The target is the Eaf protein of a Salmonella phage, possibly a single domain of it. Its binding site spans helices, strands and loops, mixing acidic side chains with aromatic and aliphatic ones.

Target sequence: MSNIDKLNDHELVDLKRDIERELKRRAEGPKITTYYVVSCITDAQHFTDMDCALRCLKRVTEDLMEWVAESPENRDYVNRCTGIVGAKLQVEEMNLDHFNMCVAEKYFDDICYPPETAQ

Starting antibody Fv: VH: QVQLQQSGPRLVRPSQTLSLTCAISGDSITYGNYYWSWIRQSPSRGLEWLGRTYPGPSQSNDYAVSVKSRITVNPDTSRNQFTLQLNSVTPEDTALYYCARGKRGTRLFSYYFDYWGQGTLVTVSS VL: QSALTQPASVSGSPGQSITISCTGTSSDVGFGKAVSWYQQHPDKAPKVLLYEVNKRPSGVSSRFSGSKSGNTASLTISGLQAEDQADYHCSSRTISGLSVFGGGTKLTVL

Co-folded model of the target and the binder:
Amino acid sequence: MSNIDKLNDHELVDLKRDIERELKRRAEGPKITTYYVVSCITDAQHFTDMDCALRCLKRVTEDLMEWVAESPENRDYVNRCTGIVGAKLQVEEMNLDHFNMCVAEKYFDDICYPPETAQ
Amino acid sequence: QVQLQQSGPRLVRPSQTLSLTCAISGDSITYGNYYWSWIRQSPSRGLEWLGRTYPGPSQSNDYAVSVKSRITVNPDTSRNQFTLQLNSVTPEDTALYYCARGKRGTRLFSYYFDYWGQGTLVTVSS
Amino acid sequence: QSALTQPASVSGSPGQSITISCTGTSSDVGFGKAVSWYQQHPDKAPKVLLYEVNKRPSGVSSRFSGSKSGNTASLTISGLQAEDQADYHCSSRTISGLSVFGGGTKLTVL
Repeated sequence: MSNIDKLNDHELVDLKRDIERELKRRAEGPKITTYYVVSCITDAQHFTDMDCALRCLKRVTEDLMEWVAESPENRDYVNRCTGIVGAKLQVEEMNLDHFNMCVAEKYFDDICYPPETAQ
Repeated sequence: QVQLQQSGPRLVRPSQTLSLTCAISGDSITYGNYYWSWIRQSPSRGLEWLGRTYPGPSQSNDYAVSVKSRITVNPDTSRNQFTLQLNSVTPEDTALYYCARGKRGTRLFSYYFDYWGQGTLVTVSS
Repeated sequence: QSALTQPASVSGSPGQSITISCTGTSSDVGFGKAVSWYQQHPDKAPKVLLYEVNKRPSGVSSRFSGSKSGNTASLTISGLQAEDQADYHCSSRTISGLSVFGGGTKLTVL
């Protein structure tokens, strides 16, 4: 802040504006984006697109229902697992730069859960 | 295309740490949504899955109950490889060790090993 | 690993069909569609034959087929050939998220 007394009024206004912009940038932090996680018991899959995540949730739930219906033993096993029954969808956050790297590296499962094709 | 090349010592003394490395070529370890596993084979126990690392958005590791207290599997993305460390080895850890890439299928918990390393025979003896 | 049981050996003549069983529990073979099969020739790494019970990766012959009933999965090899002589391993992912293997089956072609 040396030499602030040498600035004209226009320069002072510009400096104030620059300081306020930098302080706002610091208070807002890095850009954040969301992604979707579908988990069932100990398996998890990650998506950029909510519709893909919802299709995954549907398929995982159907697979669990099919397995439970196969026999009373399977149903009894699920009952004993306590606390983890069925699938869930969660919305998570990450840094936008990290998200873009994950997209480029093909970490997300969106291709595995495309929309149904028209018949 | 994708190849897994193993390296590491073939003789380890009891109570020491067994360390093996699996280098990946033809693809990046961070590319795709794959799991990276260590599997060993002995005449008495056949194939035995030891553990895996998943270097995805939420990195995770899973280990077989039989070795969970002694094992670590780590990715090394800068060298495009992953490692096995098995502590406090005994002669029972003598086996042919493989690394393998795990690929997710389309159904609940579907998972299979589509590429395997060449194998490293590790002998634990004094 | 005692979770998945395979016969220690099976044999067949060229042209015949043979079946190798893999029996587990509701929490591994019975759970989902996670069963996979591997062929291993002497001094070679295993190679995947089937995944998701009955799906063949590209390049695997249609002579290899799979099925599952309850806690038992089966690998069937039709039109048996001399090069089919190998060890065969089943694998599954358990409901707790761990991978398990069967004890392996040695196939002898007579």

Binder residues carry the prefix VH or VL, and unprefixed residues belong to the target. Numbering is sequential along each chain. Every structure and binding outcome here is computed rather than measured.

## Design 1

Together, VH p.Gly32Val and VL p.Lys33Tyr are expected to leave affinity about the same. VH Val32 shifts a backbone hydrogen bond from Glu105 to Lys106 and lies against Tyr107, Phe108 and Asp109. VL Tyr33 trades a salt bridge with Glu66 for contacts with Trp67 and Glu70. Gains and losses may cancel, and the starting design stays.

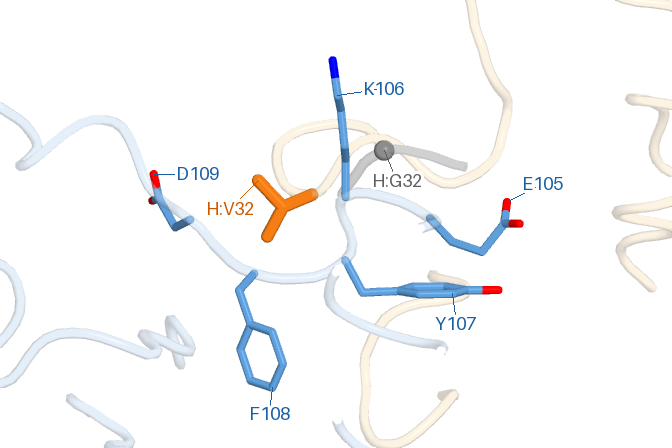
VH p.Gly32Val beside Glu105 to Asp109, with the old side chain gray, the new orange and target residues blue. Only one of the repeated predictions is pictured each time, with dashes for its possible hydrogen bonds; some don't hold up in repeat predictions, and the text doesn't count them.

## Design 2

With VH p.Asn33Tyr and VL p.Gly30Trp, the predicted interaction is essentially unaffected. Hydrogen bonds to Tyr107, Asp109 and Trp67 give way to packing: VH Tyr33 meets Asp109 and Ile111, while VL Trp30 meets Asp63, Leu64 and Trp67. VL Phe31 loses Trp67, so one ring may simply replace another. Neither mutation is kept.

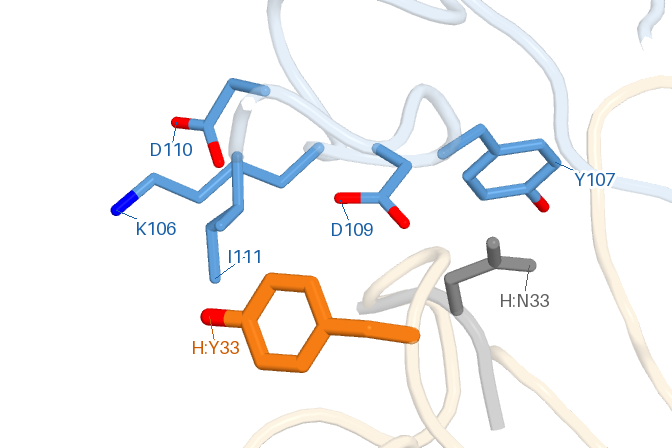
VH p.Asn33Tyr near Tyr107, Asp109 and Ile111.

## Design 3

Introduce VH p.Tyr35Arg and what you get is an improvement in predicted binding. This CDR-H1 tyrosine only grazes Asp43 and Ala44, whereas arginine forms a salt bridge with Asp43 and a hydrogen bond to the Ala44 backbone. Its positive, hydrogen-donating tip apparently suits this acidic spot, even though VH Arg104 loses its own bridge to Asp43. The mutation is carried forward.

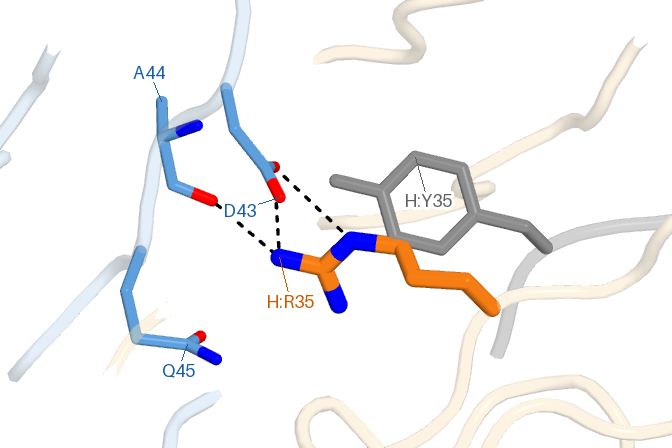
VH p.Tyr35Arg with Asp43, Ala44 and Gln45.

## Design 4

Grafting VL p.Val29Leu onto the best design so far leaves its modelled grip much the same. Valine at this CDR-L1 position hardly reaches Trp67, and leucine makes no lasting target contact, so little seems at stake. Valine stays.

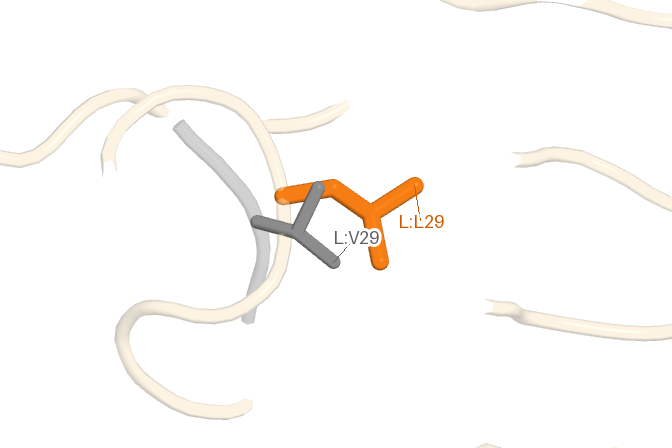
VL p.Val29Leu, with no target residue close enough to draw.

## Design 5

Against the best design so far, VH p.Gly32Gln with VH p.Arg107His is computed to be far worse. VH Gln32 adds hydrogen bonds to His46 and the Asp109 backbone. In CDR-H3, however, the shorter, mostly neutral histidine gives up salt bridges to Asp63 and Glu66, though it hydrogen-bonds to Asp63. Lost charge pairing or lost glycine flexibility could be responsible, and both mutations are dropped.

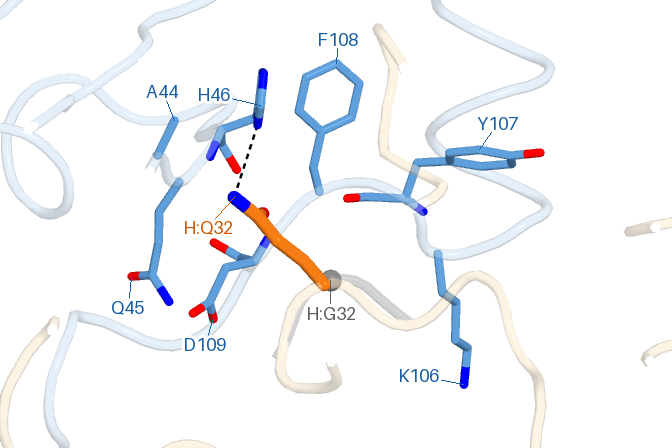
VH p.Gly32Gln among Gln45, His46, Phe108 and Asp109.

## Design 6

VL p.Ile95Asp probably lowers predicted affinity. The CDR-L3 isoleucine rests against Ile41, Trp67 and Tyr77, while aspartate merely brushes Ile41 and Tyr77. A carboxylate is costly to strip of water and seems a poor match for this hydrophobic patch. Isoleucine is retained.

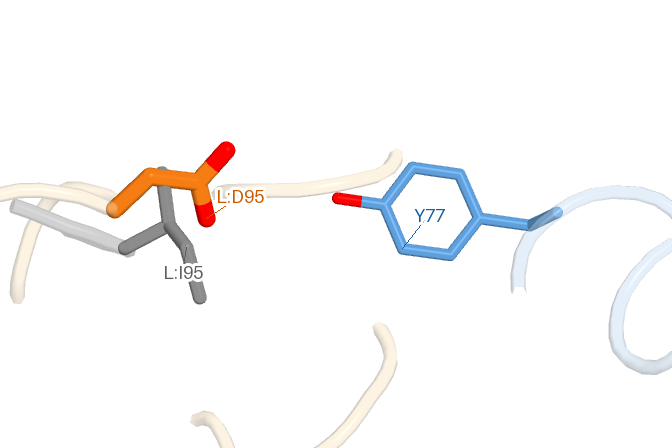
VL p.Ile95Asp near Tyr77, with the old binder laid onto the new pose.

## Design 7

With VH p.Tyr54Gln and VH p.Arg104Val, the modelled interaction suffers. VH Gln54, in CDR-H2, exchanges contact with His46 for a hydrogen bond to the Ala44 backbone. VH Val104 loses arginine's salt bridge to Asp109 and its contacts with Tyr113. That loss is a plausible cause, though it is not isolated. Neither mutation is kept.

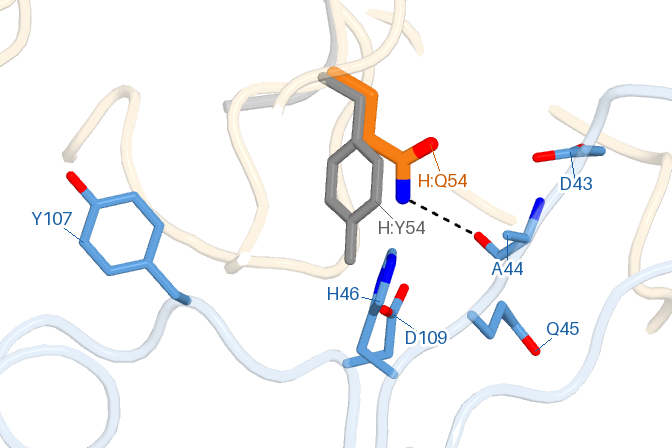
VH p.Tyr54Gln near Ala44 and His46.

## Design 8

Introduce VH p.Gly32His with VL p.Gly30Asn and predicted binding declines. VH His32 gains Phe108 and Asp109 but loses a backbone hydrogen bond to Gln45, while VL Asn30 finds no steady partner. The binder shifts on the target, and VH Arg104 switches its salt bridge from Asp109 to Asp43. The added bulk may disturb how the loops sit. Both glycines stay.

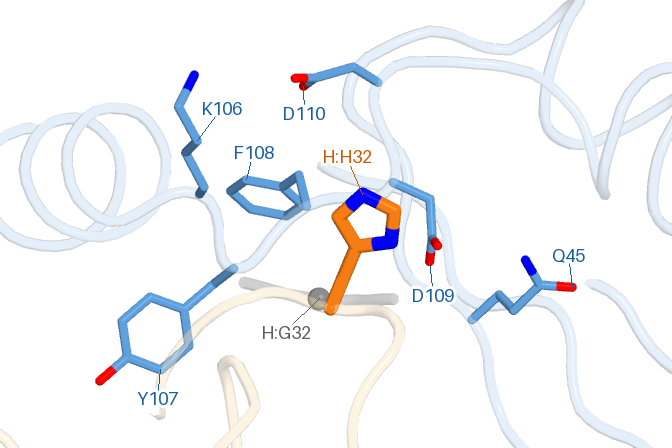
VH p.Gly32His beside Lys106, Phe108 and Asp109.

## Design 9

Adding VH p.Pro55Leu and VL p.Val29Ile to the best design so far leaves its computed grip about unchanged. VH Leu55 leans on Tyr107, which proline scarcely reaches, and VL Ile29 has no stable target contact. Elsewhere VL Arg93 loses its salt bridge to Asp43, perhaps offsetting the extra packing. The pair is set aside.

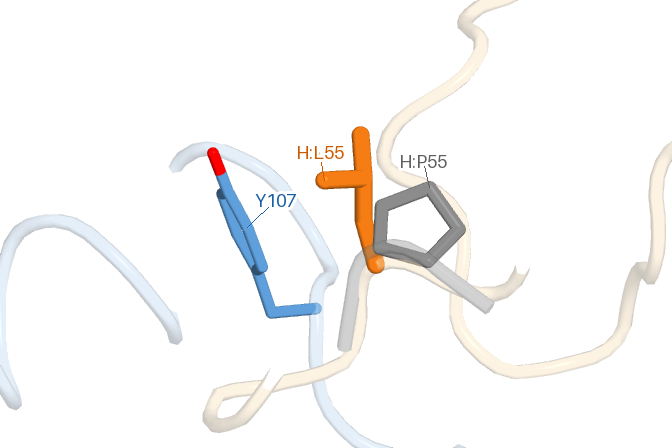
VH p.Pro55Leu next to Tyr107.

## Design 10

Compared with the best design so far, VH p.Thr106Tyr with VH p.Leu108Ala is predicted to be slightly better. VH Tyr106, like threonine, only skims Arg59 and Tyr113. VH Ala108 gives up leucine's contacts with Gln45, Cys56 and Val60 and sits against Arg59 and Tyr113. These CDR-H3 contacts do not readily explain the gain. Both mutations are carried forward.

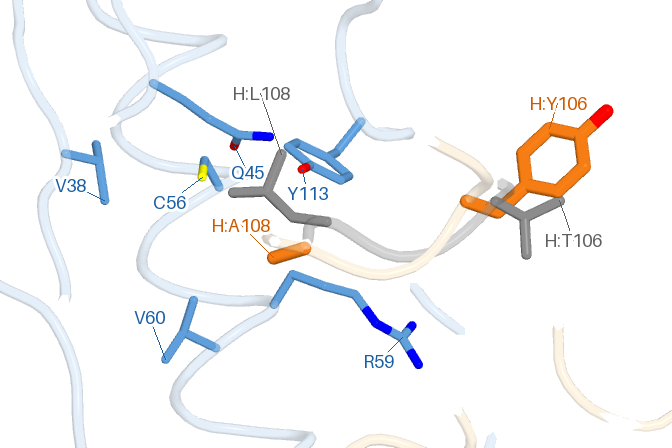
VH p.Leu108Ala and VH p.Thr106Tyr with Cys56, Arg59, Val60 and Tyr113.

## Design 11

VH p.Asn33Arg with VL p.Asp28Asn is expected to leave affinity largely intact. VH Arg33 keeps contact with Ile111 and pairs with Asp110, but also approaches the positive Lys106, so attraction and repulsion may balance. VL Asn28 loses contact with Tyr77. Neither is adopted.

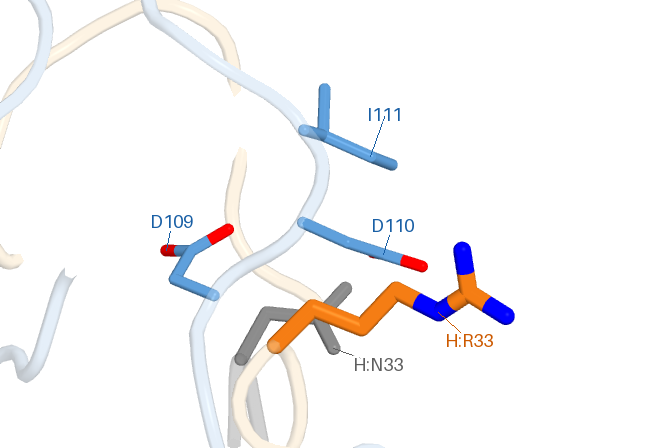
VH p.Asn33Arg near Asp109, Asp110 and Ile111.

## Design 12

With VH p.Arg35Tyr and VH p.Pro55Leu, the predicted interaction suffers. Restoring tyrosine removes the Asp43 salt bridge and the Ala44 hydrogen bond, while VH Leu55 again meets Tyr107. Since design 3 isolates the arginine's benefit, the reversion is the likely cause. The best design so far stands.

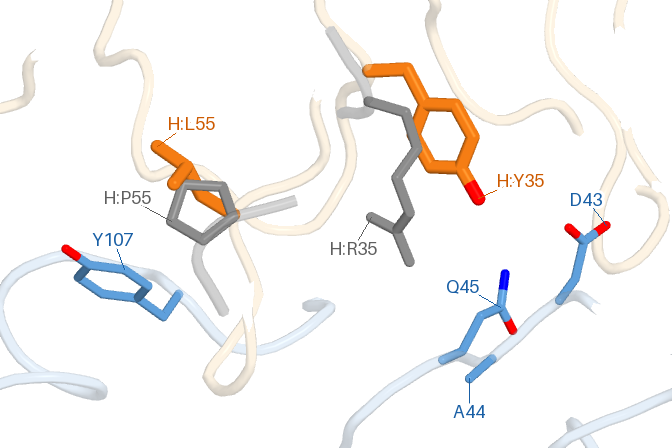
VH p.Arg35Tyr and VH p.Pro55Leu with Asp43, Ala44 and Tyr107.

## Design 13

Introduce VH p.Ala108Leu with VL p.Ser96Asp and you get no clear shift in computed binding. VH Leu108 recovers its packing around Cys56 and Val60. VL Asp96 keeps a backbone hydrogen bond to Thr42 and swaps contact with Ile41 for a hydrogen bond to Tyr77. The extra packing brings no evident net benefit, and neither mutation is kept.

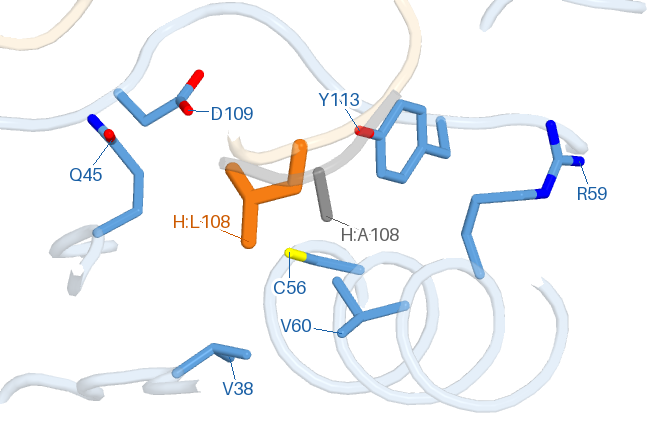
VH p.Ala108Leu among Val38, Gln45, Cys56, Val60 and Tyr113.

## Design 14

Grafting VH p.Tyr54Val and VL p.Val29Ile onto the best design so far improves its predicted grip. VH Val54 surrenders hydrogen bonds to His46 and the Tyr107 backbone, and VL Ile29 makes no steady target contact. However, VH Arg52 now engages Thr42 and Asp43, and VH Arg35 settles against Asp43. Removing the ring may let these arginines approach, although neither mutation is tested alone. Both are carried forward.

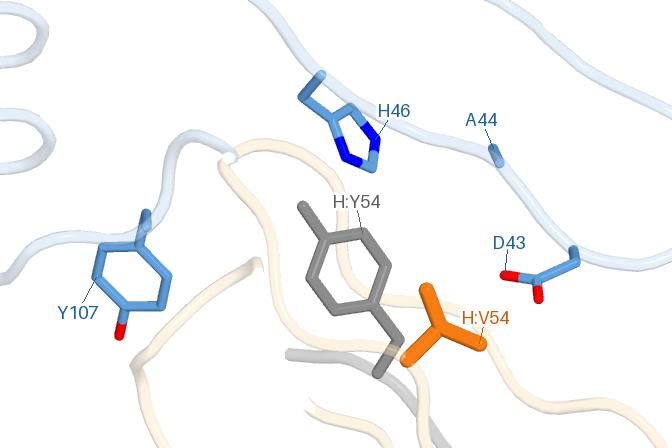
VH p.Tyr54Val with Asp43, Ala44, His46 and Tyr107.

## Design 15

Against the best design so far, VH p.Asn33Arg with VH p.Arg104Ile is modelled as far worse. VH Arg104 pairs with Asp109, hydrogen-bonds to the Ile111 backbone and lies against Tyr113, whereas isoleucine meets only Gln45. VH Arg33 takes over the Asp109 bridge, apparently without compensating, and VH Arg52 loses its hydrogen bond to Thr42. Alongside designs 7 and 11, this suggests that losing VH Arg104 is the costlier change. Both mutations are dropped.

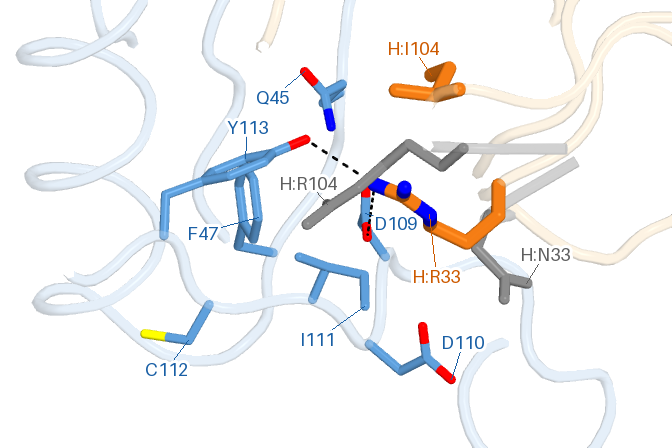
VH p.Asn33Arg and VH p.Arg104Ile with Gln45, Asp109, Ile111 and Tyr113.

## Design 16

VH p.Asn33Gly with VL p.Ser96Asp is expected to lower affinity. VH Gly33 exchanges packing against Ile111 for a backbone hydrogen bond to Asp109. VL Asp96 gains Tyr77 but loses Ile41 and the backbone-to-backbone bond with Thr42. A floppier CDR-H1 or a less well seated CDR-L3 could explain the decline. Neither is kept.

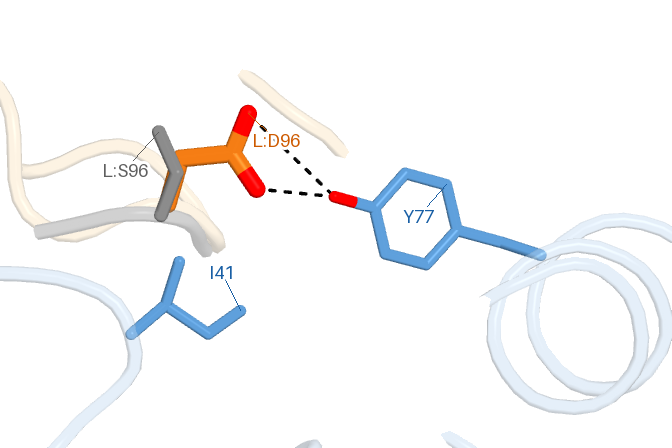
VL p.Ser96Asp with Ile41 and Tyr77.

## Design 17

With VH p.Thr30Val and VH p.Arg107Asn, the computed interaction suffers. VH Val30 still touches Tyr107 but lacks the hydroxyl that bonds to the Glu105 backbone. VH Arg107 has only marginal contact here, though its charge may attract Asp63 in a way asparagine cannot. Either loss could matter, and both mutations are discarded.

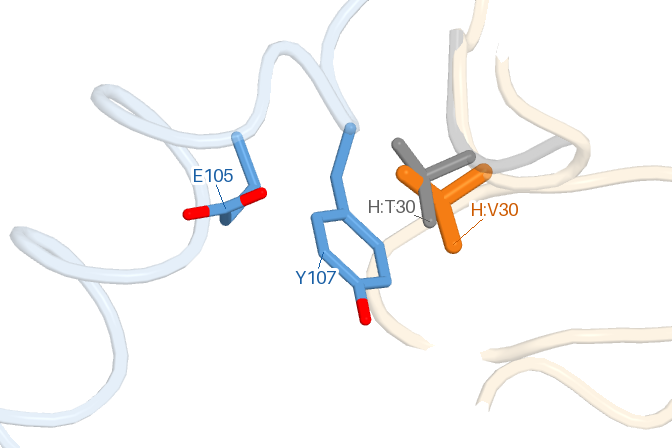
VH p.Thr30Val beside Glu105 and Tyr107.

## What the predictions favor

Design 14 is the best overall and is predicted to bind far better than the start, with a confidently modelled interface. It carries VH p.Tyr35Arg, VH p.Tyr54Val, VH p.Thr106Tyr, VH p.Leu108Ala and VL p.Val29Ile.

Final sequence: VH: QVQLQQSGPRLVRPSQTLSLTCAISGDSITYGNYRWSWIRQSPSRGLEWLGRTVPGPSQSNDYAVSVKSRITVNPDTSRNQFTLQLNSVTPEDTALYYCARGKRGYRAFSYYFDYWGQGTLVTVSS VL: QSALTQPASVSGSPGQSITISCTGTSSDIGFGKAVSWYQQHPDKAPKVLLYEVNKRPSGVSSRFSGSKSGNTASLTISGLQAEDQADYHCSSRTISGLSVFGGGTKLTVL

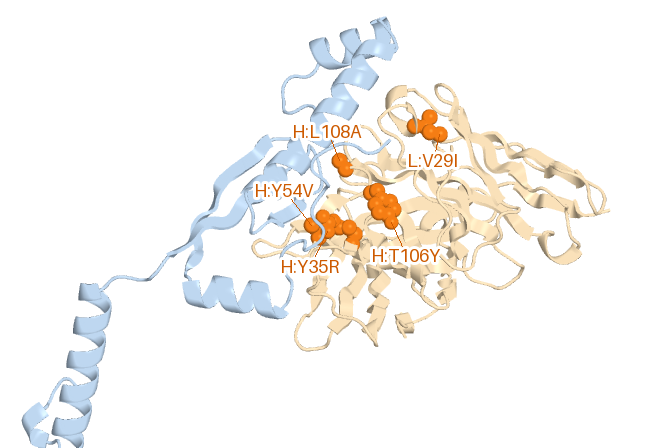
The final complex, with the target pale blue, the binder pale orange and side chains that differ from the start as orange spheres.

The predictions favor arginines that meet the target's aspartates while also hydrogen-bonding nearby: VH Arg35 and VH Arg52 at Asp43, and VH Arg104 at Asp109. Only VH Arg35 has its benefit isolated by a single mutation. Placement appears to matter, since neither design with VH Arg33 improves predicted binding despite its salt bridge.

Around these charges, the modelled interface relies on nonpolar side chains. VH Phe109 lies against Val38, Cys40 and Val60, VH Pro57 against His46 and Tyr107, and VL Phe31 and VL Ile95 against Trp67. Small residues supply hydrogen bonds: VH Thr30 and VH Gly32 to the Glu105 and Lys106 backbone, and VL Ser96 and VL Gly97 to Thr42. Compact side chains at VH 54 and VH 108 accompany predicted gains, each as part of a pair.

The predictions argue against aliphatic replacements for VH Arg104 and large polar residues at VH 32, both on evidence from paired mutations, and probably against an acid at VL 95. Extra packing alone does not reliably improve predicted binding, so each mutation is best judged together with what its neighbours gain or lose.